Engineer: The target is a BlaI/MecI/CopY family transcriptional regulator from the FCB group.

Target sequence: MPKVETLTKLEWEIMKHIWKNGQATVRDVHAALPPDQSRAYTTIQTYMERLIEKNYLTKKKIGLVNFYSAKVKEADTLRRETSHFVRRAFDGSFSKLAAFLFDTQNFNAEDLETIKRLIQEKERKND

Starting minibinder: NLDLAKMSRKQKILFGAARALQIAESYQRKYEESDPDDEDSFEYFKLANIYRFISDQFNIKAAQ

Analyst: All structures and binding outcomes here are computed predictions, not laboratory measurements.

Engineer: What happens with Arg19 to Tyr and Asn49 to Ile on the binder?

Analyst: A large predicted loss. Arg19, in the first helix, originally lies against target Leu101 and Phe107, while Asn49, in the second, only grazes target Leu78. The mutant has no reliable modelled placement, so neither mutation can be singled out.

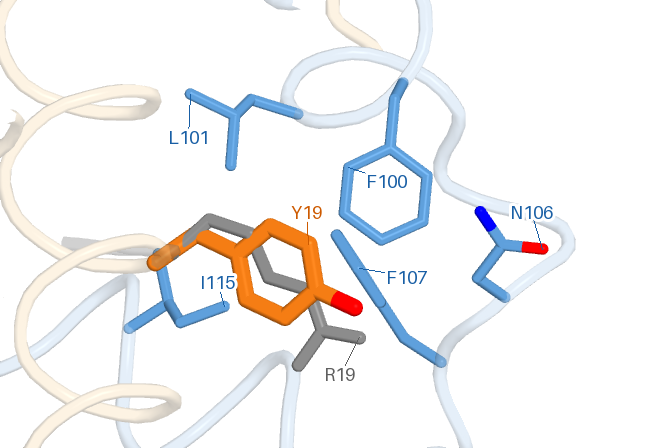
Arg19 to Tyr near target Leu101 and Phe107, with the old side chain gray, the new one orange and target residues blue. These views use one predicted model apiece and draw its polar contacts as dashes; only those that persist from model to model count as bonds in the text.

Engineer: And Leu14 to Glu with Leu47 to Phe?

Analyst: Predicted affinity decreases. Leu14 rests on target Ile119 and Lys122, which Glu hardly reaches. Phe47 keeps leucine's contact with target Phe85. A charge beside Ile119 may be unwelcome, but the larger ring could also contribute.

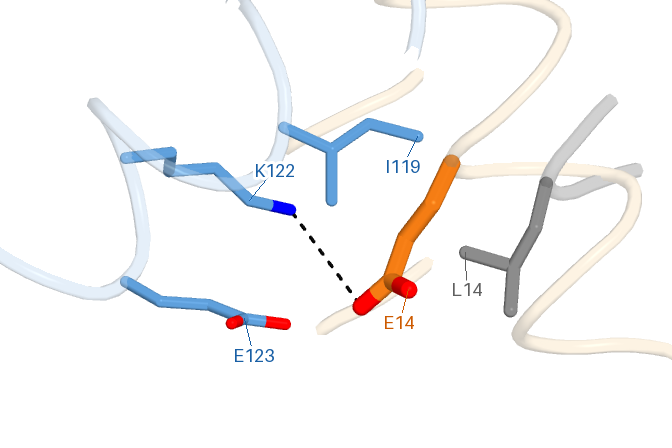
Leu14 to Glu, with target Ile119, Lys122 and Glu123.

Engineer: What about Leu4 to Phe and Phe58 to Val?

Analyst: That gives a predicted loss. In the opening loop, Phe4 retains leucine's contact with target Phe102 and adds Thr104. Val58, in the second helix, seems too short to cover target Leu101 as the ring does.

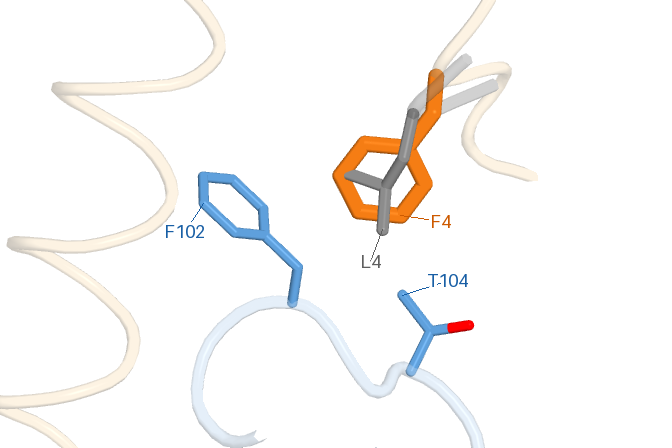
Leu4 to Phe, with target Phe102 and Thr104.

Engineer: Lys10 to Tyr and Asp37 to Ala?

Analyst: Predicted affinity is essentially unchanged, so the parent stays. Tyr10 hydrogen-bonds to target Asn126, which lysine only brushes, and Ala37 removes a negative charge near target Asp36. Both look helpful, but binder Ala20 loses target Leu101, perhaps offsetting them.

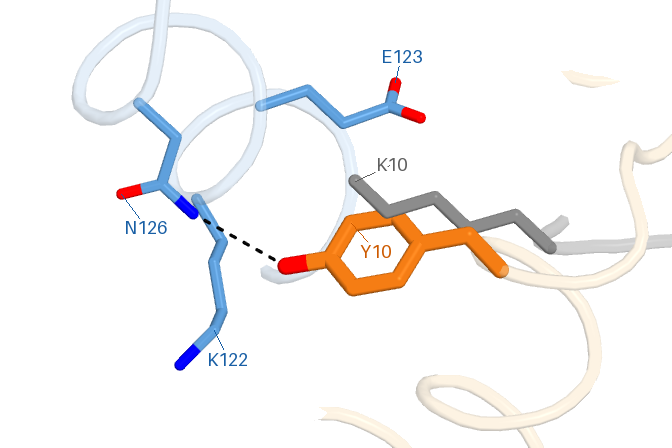
Lys10 to Tyr, with target Lys122, Glu123 and Asn126.

Engineer: How do Lys12 to Gly and Lys46 to Met fare?

Analyst: Predicted affinity falls sharply, with no dependable binding arrangement. The lysines only skim target Phe102 and Glu81, respectively, so contacts explain little. Glycine may destabilize the first helix, and methionine removes a charge complementary to Glu81.

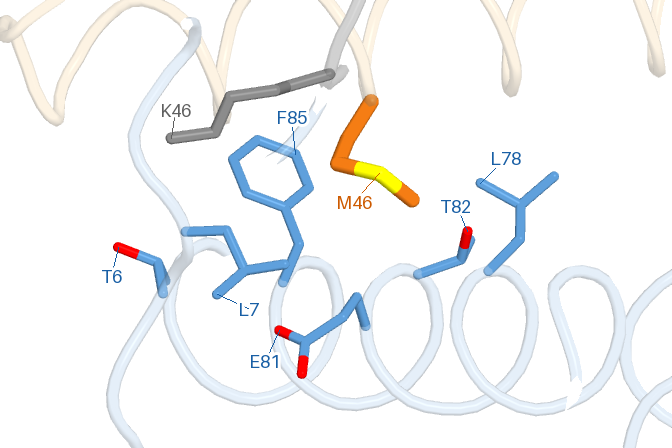
Lys46 to Met, with target Leu78, Glu81, Thr82 and Phe85.

Engineer: Met7 to Leu with Phe58 to Tyr?

Analyst: A predicted gain, and this mutant becomes the parent. Leu7 gives up methionine's faint contact with target Ile119, and Tyr58 stays on target Leu101. Meanwhile binder Leu2 gains target Ile119, and binder Leu4 gains target Leu112 and Lys116. The benefit may come from a better-seated opening loop.

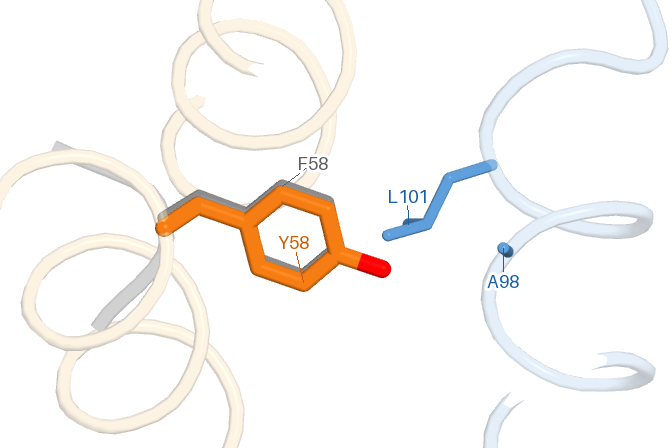
Phe58 to Tyr, with target Ala98 and Leu101.

Engineer: What do Asn1 to Gln and Leu4 to Ala do?

Analyst: They lower predicted affinity. Gln1 drops a marginal contact with target Gln120. Ala4 loses target Leu112 and Lys116, and binder Leu2 leaves target Ile119. A methyl group is probably too small to anchor this loop.

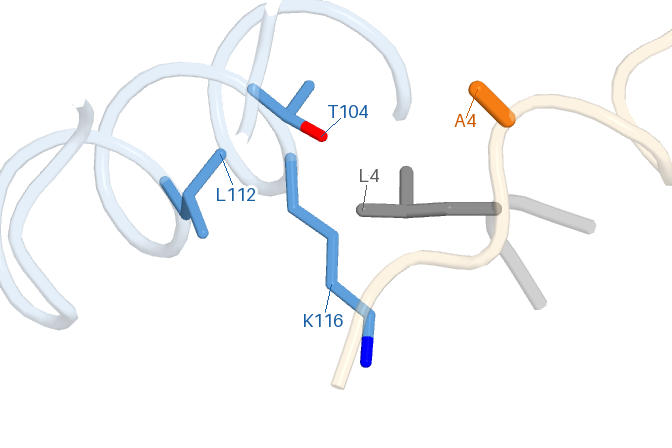
Leu4 to Ala, with target Thr104, Leu112 and Lys116.

Engineer: And Asn1 to Leu with Tyr51 to Ile?

Analyst: The predicted loss is large, and the binder's position becomes uncertain. Asn1 is peripheral, whereas Tyr51, in the second helix, lies against target Phe85 and Phe100. Removing its ring from that aromatic patch is the likelier cause.

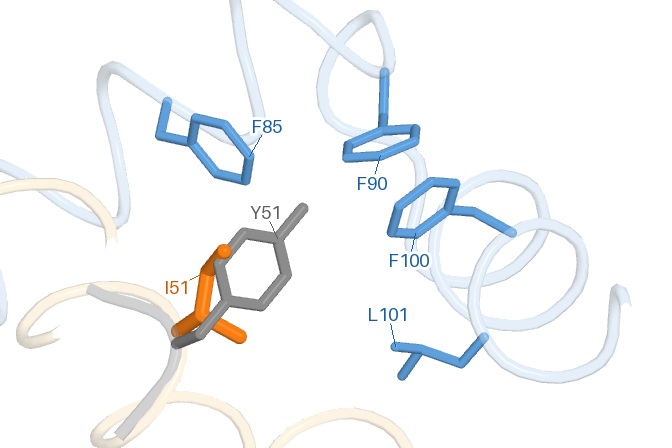
Tyr51 to Ile, with target Phe85, Phe90, Phe100 and Leu101.

Engineer: Leu4 to Thr and Tyr58 to Gln?

Analyst: Predicted affinity decreases. Thr4 trades target Leu112 and Lys116 for glancing contacts with Phe102 and Thr104, while Gln58 loses target Leu101. These polar replacements seem poorly suited to the greasy surfaces they face.

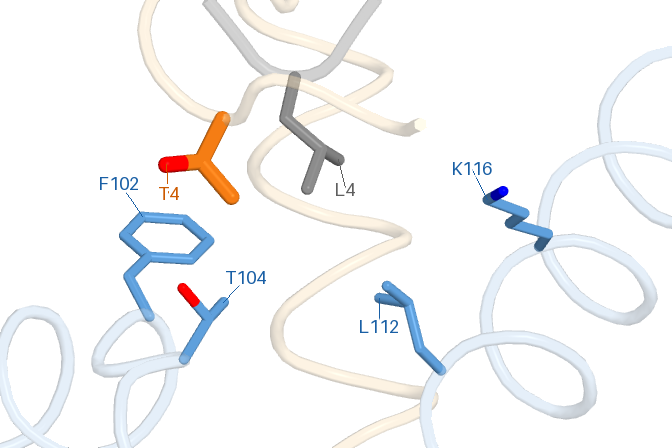
Leu4 to Thr, with target Phe102, Thr104, Leu112 and Lys116.

Engineer: What follows from Phe42 to Val and Ile54 to Ala?

Analyst: A steep predicted loss, with no trustworthy complex. In the parent, Phe42 covers target Thr8, Lys9 and Trp12, and Ile54 meets target Thr82 and Leu97. Shrinking both probably weakens the second helix's hold at each end.

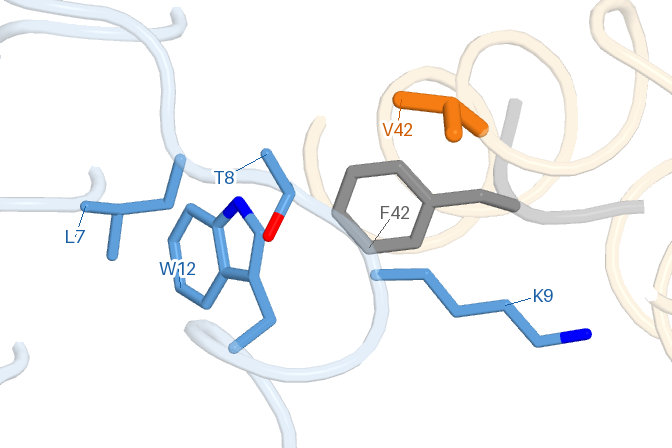
Phe42 to Val, with target Leu7, Thr8, Lys9 and Trp12.

Engineer: How about Asn1 to Leu with Phe15 to Leu?

Analyst: Predicted affinity goes down. Leu1 merely grazes target Lys116 instead of Gln120. Leu15, in the first helix, keeps target Phe102, Ile115 and Ile119 but loses Phe107 and Leu112, and the opening loop shifts. This hydrophobic patch appears to need the ring's breadth.

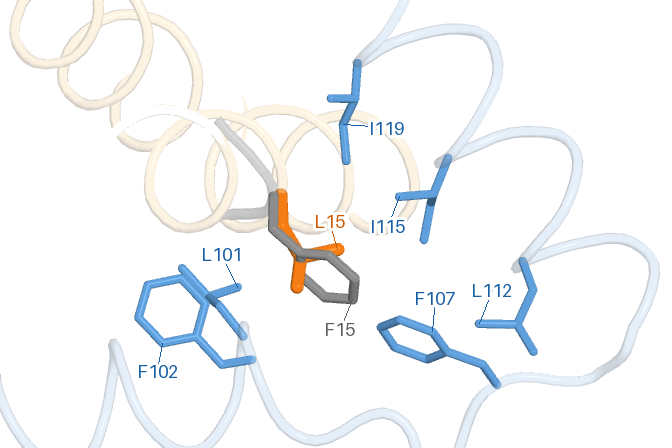
Phe15 to Leu, with target Phe102, Phe107, Leu112, Ile115 and Ile119.

Engineer: Gly16 to Ile and Tyr58 to Phe?

Analyst: Predicted affinity increases, and both pass into the parent. Gly16 scarcely meets target Leu101 and Phe102, whereas Ile16 nestles against them and Ala98. The restored Phe58 leaves target Leu101 and only brushes Leu97 and Ala98. Filling the gap beside glycine plausibly helps, though the mutations aren't separated.

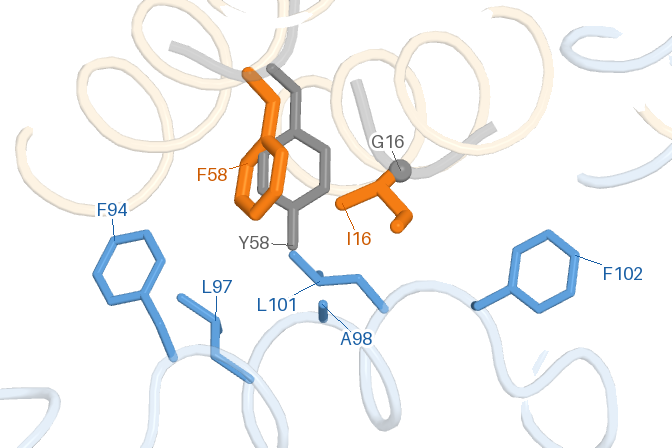
Gly16 to Ile and Tyr58 to Phe, with target Leu97, Ala98, Leu101 and Phe102.

Engineer: What about Leu4 to Tyr and Tyr31 to Phe?

Analyst: The result is a predicted loss. Tyr4 meets target Thr104 instead of Lys116, and binder Leu2 loses target Ile119, suggesting that the ring displaces the loop. Phe31 lacks the hydroxyl and gives up a faint contact with target Glu13.

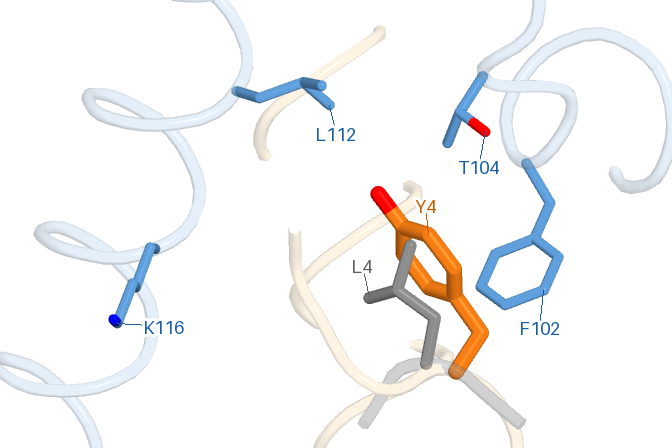
Leu4 to Tyr, with target Phe102, Thr104, Leu112 and Lys116.

Engineer: Pro36 to Trp with Asn49 to Tyr?

Analyst: A predicted gain, making this the parent. Between the helices, Trp36 keeps proline's backbone hydrogen bond to target Lys9 and trades contact with target Asp36 for Lys9, Leu10, Glu13, Gln37 and Arg39. Where Asn49 only grazes target Leu78, Tyr49 lies against Trp12, Lys16, Trp19, Glu74 and Leu78, hydrogen-bonding to Glu74. Binder Lys46 also gains a salt bridge to target Glu81. Both rings appear to cover unused surface of mixed polarity.

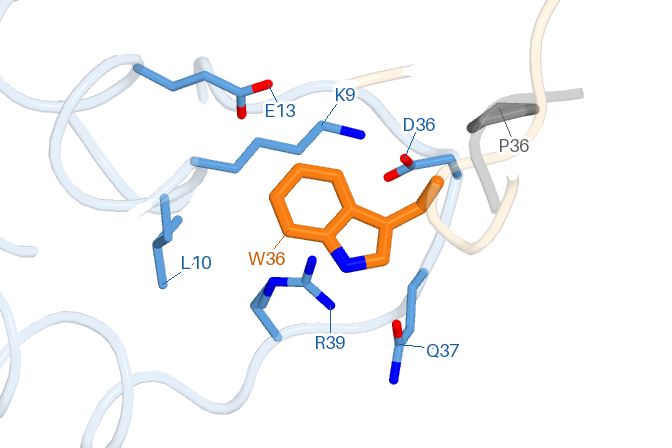
Pro36 to Trp, with target Lys9, Leu10, Glu13, Asp36, Gln37 and Arg39.

Engineer: Leu14 to Asn and Leu47 to Met?

Analyst: Predicted affinity holds about level, and neither is kept. Asn14 preserves leucine's contact with target Lys122, as Met47 does with target Phe85. A neutral polar residue at 14 and a flexible hydrophobe at 47 seem tolerated.

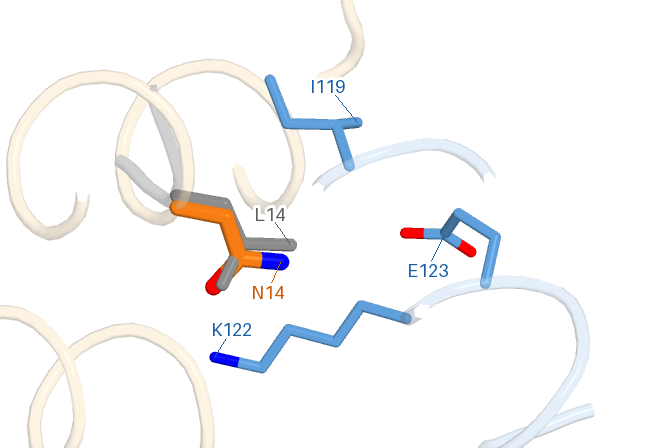
Leu14 to Asn, with target Ile119, Lys122 and Glu123.

Engineer: And Phe15 to Leu with Arg19 to Leu?

Analyst: Predicted affinity drops greatly, leaving no credible placement. In the parent, Phe15 spans the hydrophobic patch, while Arg19 lies along target Leu101, Phe107 and Ile115 and forms a salt bridge with Asp111. The earlier Leu15 mutant suffers less, hinting that arginine's reach and charge matter, although the backgrounds differ.

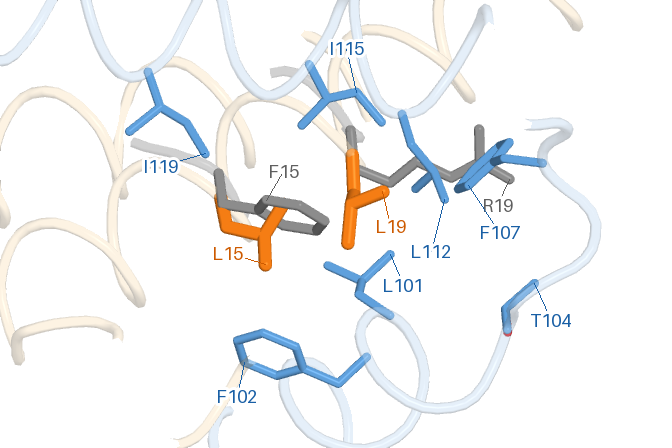
Phe15 to Leu and Arg19 to Leu, with target Leu101, Phe102, Phe107, Ile115 and Ile119.

Engineer: Which design is best overall?

Analyst: The one carrying Met7 to Leu, Gly16 to Ile, Pro36 to Trp and Asn49 to Tyr, with Phe58 restored. It shows a large predicted gain over the start and a confidently modelled interface.

Its sequence: NLDLAKLSRKQKILFIAARALQIAESYQRKYEESDWDDEDSFEYFKLAYIYRFISDQFNIKAAQ

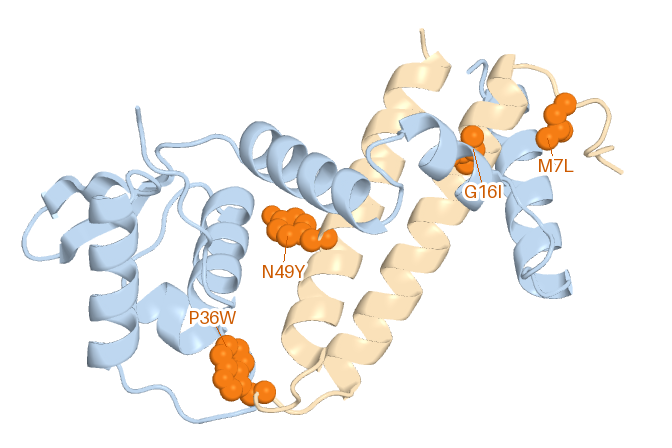
The whole final complex, with the target pale blue, the binder pale orange and side chains that differ from the start as orange spheres.

Engineer: What does this target want from a binder?

Analyst: The predictions favor broad hydrophobic coverage edged with polar contacts, though paired mutations leave individual credit uncertain. On the target's stretch from Ala98 to Ile119, they favor binder Phe15's ring, Ile16's bulk, a loop anchored by Leu2 and Leu4, and Arg19 reaching target Asp111.

Along the second helix, they favor aromatic Phe42 and Tyr49 at target Trp12, Tyr51 at target Phe85, hydrophobic Ile54 at target Leu97, and positive Lys46 near target Glu81. Binder Trp36 extends coverage around target Lys9.

They disfavor shrinking these anchors, replacing Arg19, putting glycine in place of Lys12, or swapping Leu4 for small, polar or aromatic residues. Added contacts alone do not guarantee a predicted gain.